Q: What surface does the binder cover on this target, a sigma-70 family RNA polymerase sigma factor from Bacilli?

A: A mostly helical patch of phenylalanines and leucines, bordered by charged residues. All structures and binding effects here are computed estimates, untested by experiment.

Q: The target is: MNIWQMIDDLLKKYYLTNDKDILDLIILDLDPYIKSCAHRFVFKAQSNGVFIPFEDFYSNLCLAIWEGIEDFKSISGSTFKNVTLRRIYIAEKKTWKQYKKSGSKVFNKDGITYDVTRWENIESLHHSKNCTVKSAERSIEEKLLIENFKKQDFFRGTFIELLYHGYSCKEICLLLGISKTYDAKTRKKCQRIKESFLKYIA

The starting 72-residue minibinder is: SMKRALYAFLRRALDELLAAADPGNPRAKQLTRMARRSLREIDKIPDNGMTYEEQVAAMSLIISIRKFIMSL

Co-folded model of the target and the binder:
């Protein structure tokens, strides 16, 4: 069964009934596709030396899909699939724009200037980002290692996952609520977490 | 327990969100609703019964809330 055919059937029912439970089913069915797109966009950005967190893409994609479902109600001459793909593209560009003012390096893509996240610590663990095939294989291996580590130590694994996505240790401490102050004690905690992951992969 | 730790982290993130954000902000309203629902769902989970998928979902929400707070 084609996922888009299933969604089209649910949309017909939703528009006829205004049943919000059907809307929830549409979003649930699209969630794996949305997550797949977000992962692909993270990988694409990383291949260009730019790290944008999965959560930023995913959040913007979810909002775009919600708006697309409501807007498609009054659109003629197109399919829901095509409207959705267009909105995914727009959300990707909107997410790139959010990094324009993050204070890192400036990067141009599609005529839009972007601020590059500081991914260099993660990239130095790779030692290279030359070949797309090479980068893809290392990215997959590292994701599997981080996921396996996260299953053993969820909080330390979450910290490492955020490092992989390009957050600084200071940012991660804020995101996880570890400390508002990036003092020597906090830096030592972060060093210990990084050391524990390095021991795990040795 | 992982349930108790994630409940506390989410509760604290919600409290900080409510203290920092304009109550009329649509994103803050959405995150508040999601956090309150997630806290109720986590509370129903037995100690040591929280699945990995539930842990990931709770942490993802905590991170989303704190990213929003940091953007203010």
């Amino acid at each position: 069964m084609n996922i888009w055919q299933m969604i089209d059937d649910l949309l017909k029912k939703y528009y006829l009934t205004n049943d919000k439970d059907i809307l929830d089913l549409i979003i649930l069915d699209l969630d794996p596709y949305i997550k797949s797109c977000a992962h692909r966009f993270v990988f694409k950005a990383q291949s260009n030396g730019v790290f944008i967190p999965f959560e930023d893409f995913y959040s913007n994609l979810c909002l775009a899909i919600w708006e697309g479902i409501e807007d498609f109600k009054s659109i003629s001459g197109s399919t829901f699939k095509n409207v959705t793909l267009r909105r995914i593209y727009i959300a990707e560009k909107k997410t790139w724009k959010q990094y324009k003012k993050s204070g890192s390096k400036v990067f141009n893509k599609d005529g839009i200037t972007y601020d590059v996240t500081r991914w260099e610590n993660i990239e130095s663990l790779h030692h290279s980002k030359n070949c797309t095939v090479k980068s893809a294989e290392r990215s997959i291996e590292e994701k599997l290692l981080i996921e396996n580590f996260k299953k053993q130590d969820f909080f330390r694994g979450t910290f490492i996952e955020l490092l992989y996505h390009g957050y600084s240790c200071k940012e991660i401490c804020l995101l996880l609520g570890i400390s508002k102050t990036y003092d020597a004690k906090t830096r030592k905690k972060c060093q210990r977490i990084k050391e524990s992951f390095l021991k795990y992969i040795a | 327990s992982m349930k108790r730790a994630l409940y506390a982290f989410l509760r604290r993130a919600l409290d900080e969100l409510l203290a920092a954000a304009d109550p009329g902000n649509p994103r803050a309203k959405q995150l508040t609703r999601m956090a309150r629902r997630s806290l109720r769902e986590i509370d129903k989970i037995p100690d040591n019964g929280m699945t990995y998928e539930e842990q990931v979902a709770a942490m993802s929400l905590i991170i989303s809330i704190r990213k929003f707070i940091m953007s203010l």

Each design alters the parent, the best binder so far. What does leucine 6 to alanine do?

A: Leu6, in the binder's first helix, rests against target Phe154 and Phe155. The substitution is predicted to destabilize the complex. No reliable pose emerges, perhaps because alanine cannot reach those rings.

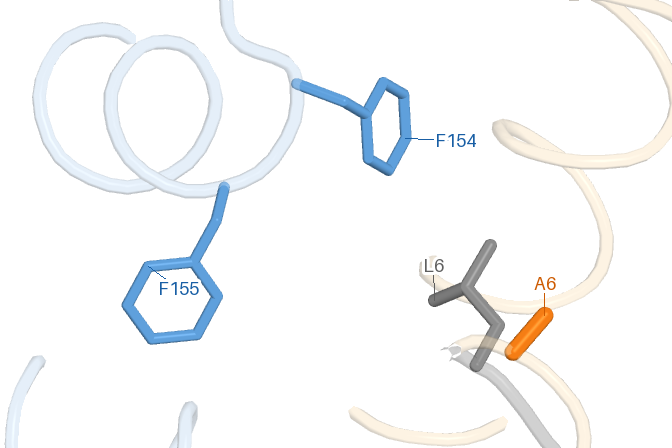
Leucine 6 to alanine, with the old side chain gray, the new one orange, and target Phe154 and Phe155 blue. In every panel, a dashed line is a polar contact in that particular model; the discussion ignores those that don't recur across predictions.

Q: And methionine 70 to lysine?

A: Met70, in the third helix, touches target Leu174 and Leu175. This design comes out far behind in the prediction. Its placement is uncertain, but a charge probably suits those leucines poorly.

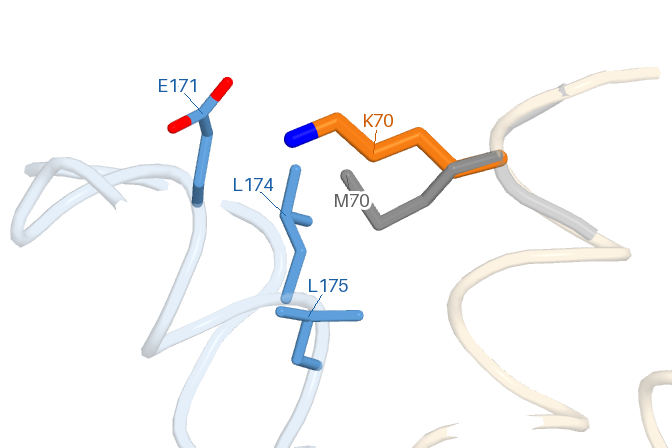
Methionine 70 to lysine, with target Glu171, Leu174 and Leu175.

Q: What about arginine 66 to threonine with lysine 67 to tyrosine?

A: Both original residues meet target Leu175, and Arg66 also meets Gly177. The pair is predicted to diminish binding sharply. No dependable structure results, and neither substitution can be blamed alone.

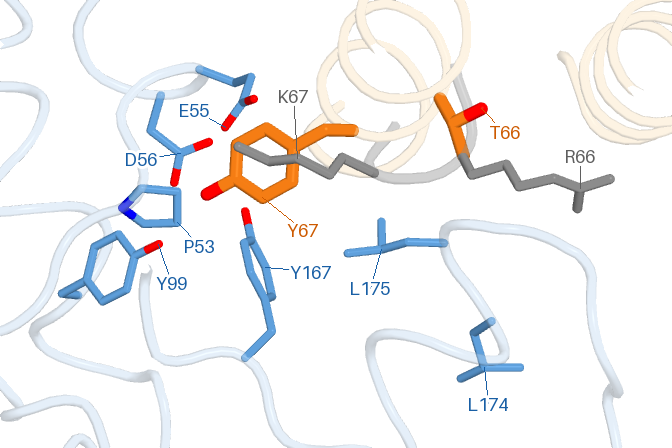
Arginine 66 to threonine and lysine 67 to tyrosine, near target Asp56, Tyr167 and Leu175.

Q: Leucine 6 to proline?

A: Replacing the leucine beside target Phe154 and Phe155 is again predicted to destabilize the complex. The new contacts are unclear, though proline may distort the helix.

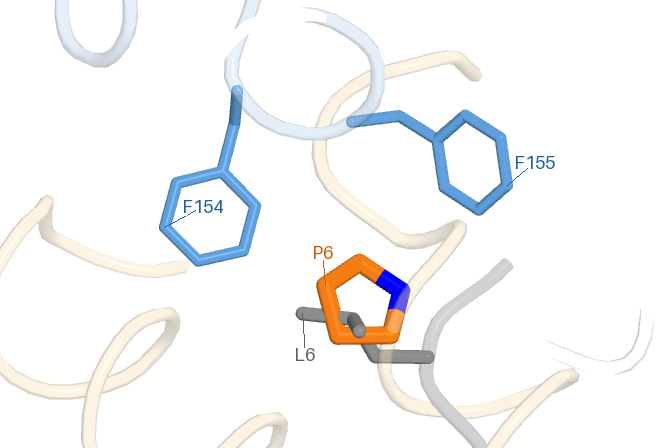
Leucine 6 to proline, with target Phe154 and Phe155.

Q: How does glutamine 55 to phenylalanine fare?

A: Gln55, in the third helix, lies against target Phe154. The prediction puts this design far behind, without a settled pose. Possibly there is no room for another ring.

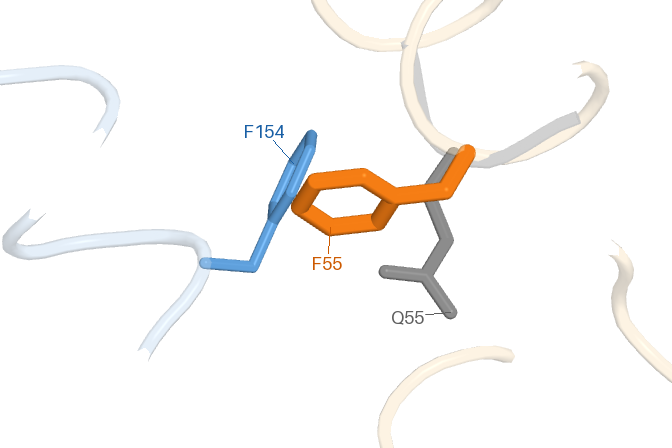
Glutamine 55 to phenylalanine, with target Phe154.

Q: And methionine 59 to tyrosine?

A: Met59, one turn along, contacts target Phe154, Phe155 and Thr158. Tyrosine is predicted to destabilize the complex severely. The geometry is unresolved, but a rigid ring may crowd this central spot.

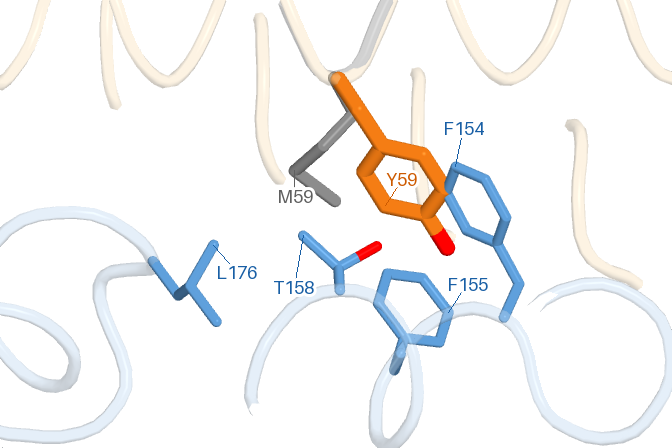
Methionine 59 to tyrosine, with target Phe154, Phe155, Thr158 and Leu176.

Q: Methionine 59 to threonine, then?

A: This replaces the same contact with target Phe154, Phe155 and Thr158, and is predicted to diminish binding greatly. The binder cannot be placed reliably; threonine may be too short and polar.

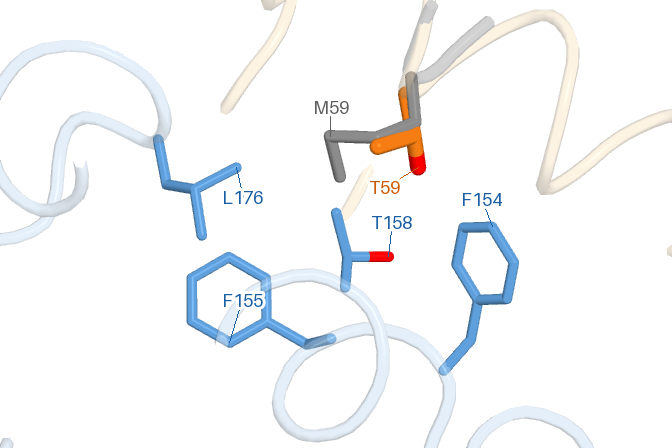
Methionine 59 to threonine, with target Phe154, Phe155, Thr158 and Leu176.

Q: What about arginine 12 to tyrosine?

A: Arg12, in the first helix, only grazes target Gly177. Predicted binding is essentially unchanged, so the parent stays. Tyrosine finds no lasting partner and binder Arg66 leaves Gly177, suggesting that contact matters little.

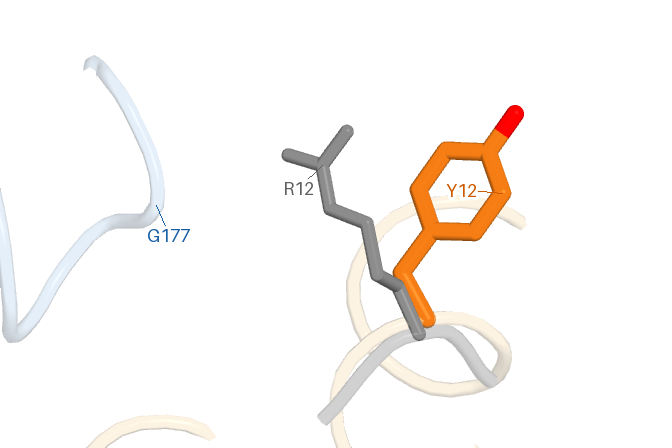
Arginine 12 to tyrosine, with target Gly177.

Q: Phenylalanine 9 to tryptophan with arginine 66 to tryptophan?

A: Phe9 leans on target Phe155, and Arg66 on target Leu175 and Gly177. The design falls far behind in the prediction and has no trustworthy pose. Either large ring might obstruct the fit.

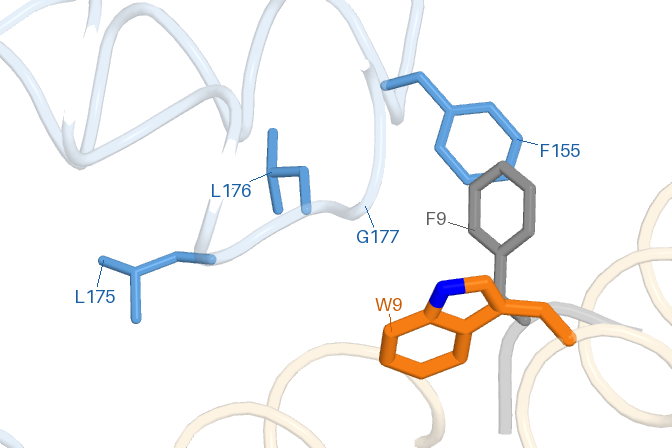
Phenylalanine 9 to tryptophan, with target Phe155, Leu175, Leu176 and Gly177.

Q: What does glutamine 55 to lysine do?

A: Exchanging the glutamine next to target Phe154 is predicted to diminish binding, though less than with phenylalanine. Contacts are uncertain; a flexible chain may fit more easily while still bringing an unwelcome charge.

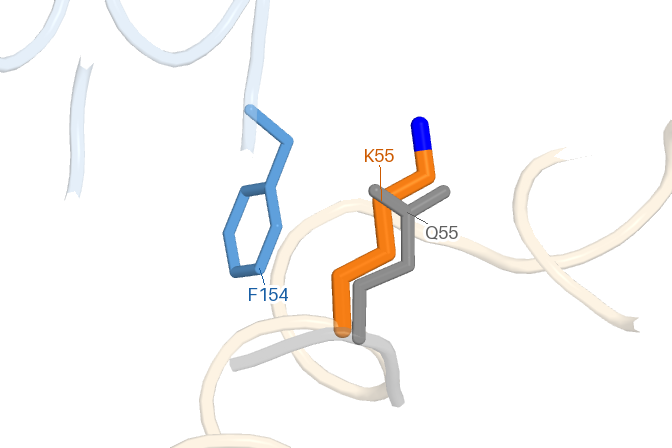
Glutamine 55 to lysine, with target Phe154.

Q: And tyrosine 52 to serine with isoleucine 62 to phenylalanine?

A: Tyr52 hydrogen-bonds to target Glu147 and nestles against Lys150, Lys151 and Phe154, while binder Ile62 brushes target Leu175. Together the substitutions are predicted to destabilize the complex greatly. No clear pose remains. Losing tyrosine's contacts is a plausible cause, but the added phenylalanine could contribute.

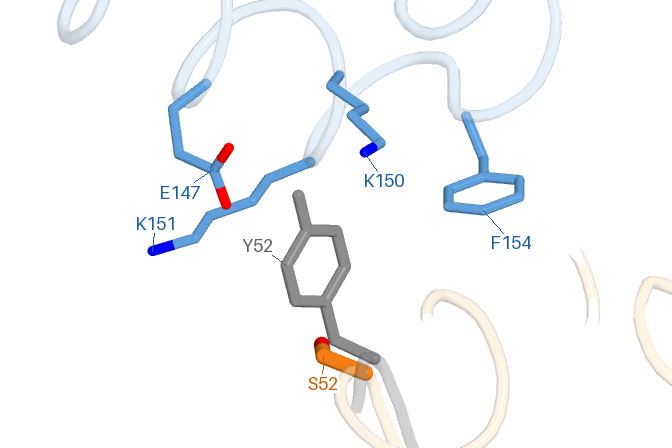
Tyrosine 52 to serine, with target Glu147, Lys150, Lys151 and Phe154.

Q: Leucine 6 to methionine with lysine 67 to leucine?

A: Leu6 covers target Phe154 and Phe155, and Lys67 adjoins target Leu175. This design comes out behind in the prediction. Its structure is too uncertain to explain why.

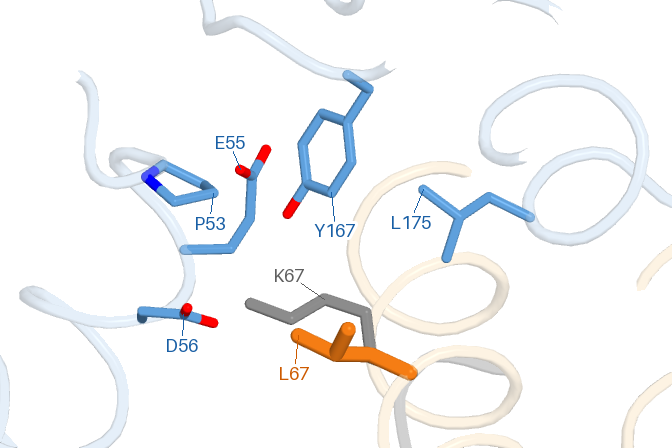
Lysine 67 to leucine, near target Asp56, Tyr167 and Leu175.

Q: How about methionine 59 to isoleucine?

A: Met59 sits against target Phe154, Phe155 and Thr158. Isoleucine is predicted to diminish binding steeply, leaving the pose undefined. Hydrophobicity alone seems insufficient; methionine's flexible, unbranched shape probably matters.

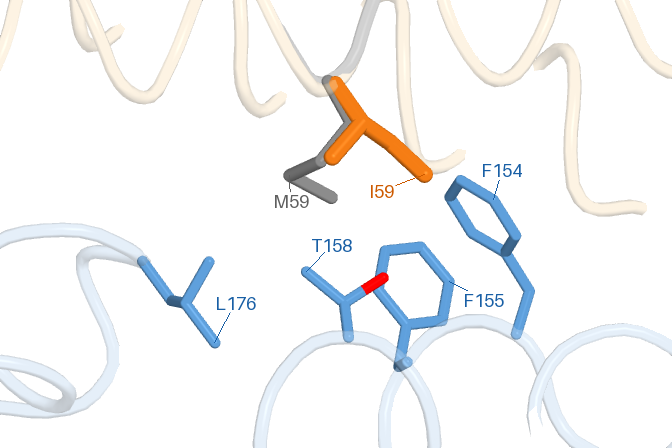
Methionine 59 to isoleucine, with target Phe154, Phe155, Thr158 and Leu176.

Q: Methionine 2 to phenylalanine with arginine 27 to alanine?

A: Met2 touches target Phe154 and Phe155; Arg27, in the binder's second helix, has no consistent target partner. The pair lands far behind in the prediction, with no reliable arrangement. Crowding at position 2 is possible, but the effects cannot be separated.

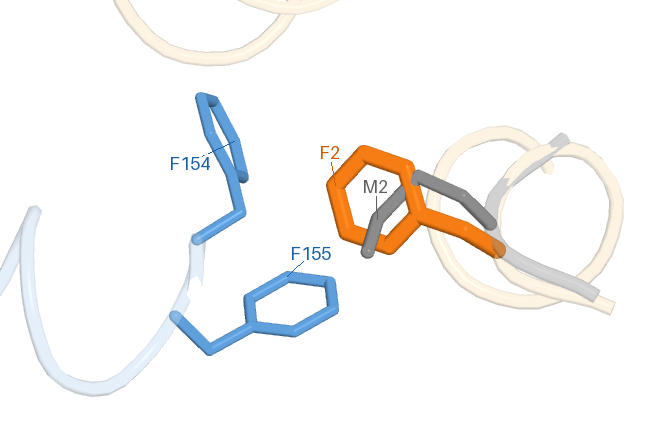
Methionine 2 to phenylalanine, with target Phe154 and Phe155.

Q: And valine 56 to asparagine with lysine 67 to arginine?

A: Val56 contacts target Phe154, and Lys67 contacts target Leu175. The pair is predicted to boost binding greatly, and this design becomes the parent. In a shifted pose, Asn56 hydrogen-bonds to target Lys150. Arg67 forms a salt bridge with target Asp56, hydrogen-bonds to Tyr167 and still touches Leu175. Binder Arg66 trades target Gly177 for a hydrogen bond to the Leu175 backbone, while binder Gln30 and Ile63 gain target Cys62 and Leu175, respectively. Polar pairing around the hydrophobic patch probably helps, though neither substitution earns the credit alone.

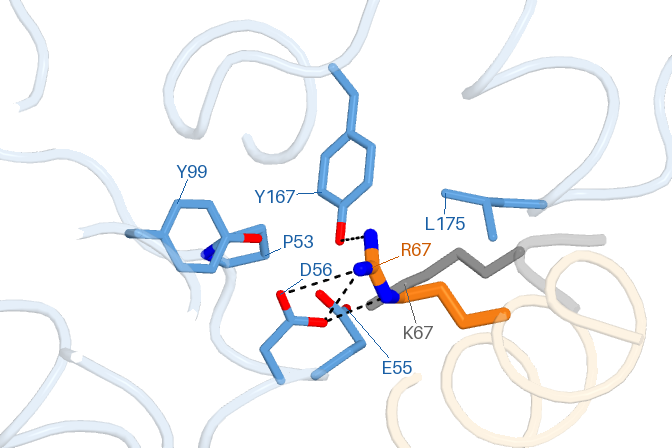
Lysine 67 to arginine, near target Asp56, Tyr167 and Leu175.

Q: On that parent, what about leucine 6 to glutamate with arginine 37 to glutamine?

A: Leu6 meets target Phe154 and Phe155, and Arg37, in the second helix, meets target Leu28. The substitutions are predicted to destabilize the complex. Glu6 merely skims Phe154, Gln37 has no stable partner, and binder Met2 and Ala5 lose their phenylalanine contacts. The charge may dislodge the first helix, although losing Arg37 could also count.

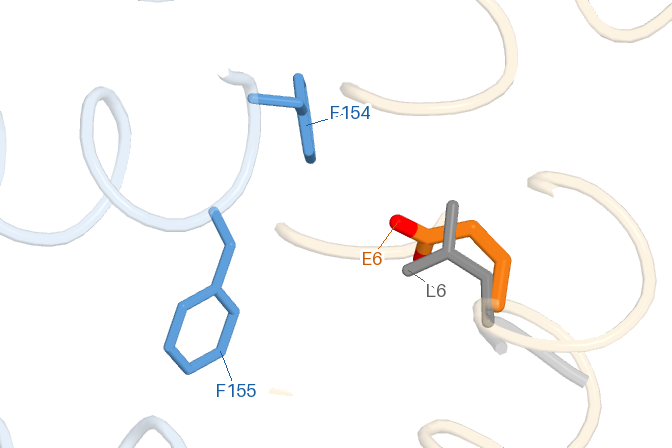
Leucine 6 to glutamate, with target Phe154 and Phe155.

Q: Aspartate 43 to glutamate?

A: Asp43, in the second helix, makes no persistent target contact. The design comes out about level in the prediction and is not kept. Glutamate also stays clear of the target, which likely explains the tie.

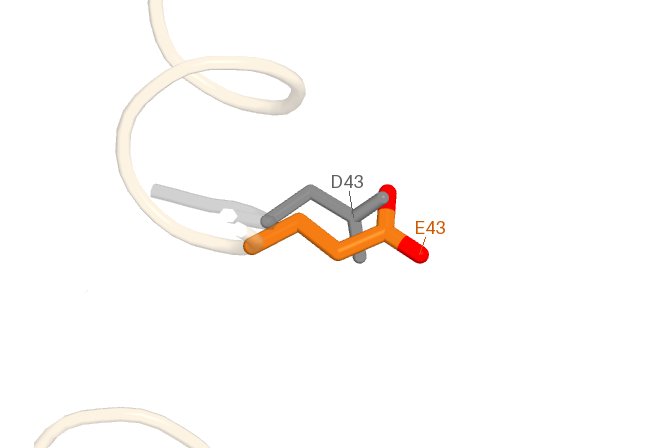
Aspartate 43 to glutamate, with no target residue close enough to draw.

Q: And phenylalanine 9 to asparagine?

A: Phe9 rests on target Phe155. This design comes out ahead in the prediction and becomes the parent. Asn9 hydrogen-bonds to the backbone of target Leu176. The pose shifts, bringing binder Met59 onto Leu176 and taking binder Gln30 off target Cys62. A small amide may satisfy that backbone while letting the helices settle.

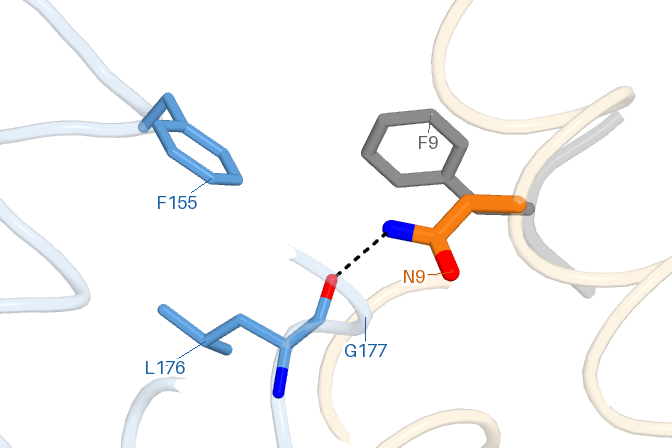
Phenylalanine 9 to asparagine, with target Phe155, Leu176 and Gly177.

Q: Which design is best overall?

A: The one combining phenylalanine 9 to asparagine, valine 56 to asparagine and lysine 67 to arginine. It finishes far ahead of the start in the prediction, with a confidently modeled interface.

Its sequence is: SMKRALYANLRRALDELLAAADPGNPRAKQLTRMARRSLREIDKIPDNGMTYEEQNAAMSLIISIRRFIMSL

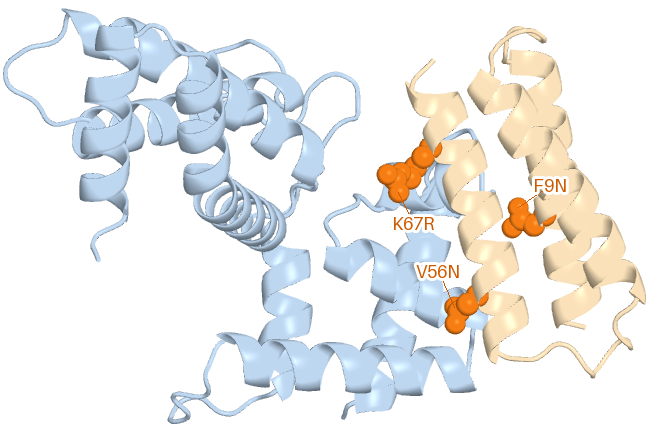
The final complex, with the target pale blue, the binder pale orange and the substituted side chains as orange spheres.

Q: What does this target want from a binder?

A: The predictions favor a closely fitted hydrophobic center. Binder Met2, Leu6, Tyr52, Gln55 and Met59 surround target Phe154, while binder Ile63 and Met70 cover the target's leucines around Leu175.

They also favor polar partners at the rim: Tyr52 for target Glu147, Asn56 for target Lys150, and Asn9 and Arg66 for the target backbone at Leu176 and Leu175. Binder Arg67 still touches Leu175, but its salt bridge is not among the final contacts.

They disfavor replacing Leu6 or Met59, phenylalanine or lysine at binder position 55, and lysine at 70. No design adding an aromatic ring comes out ahead, so predicted binding seems to reward fit and well-placed hydrogen bonds over bulk.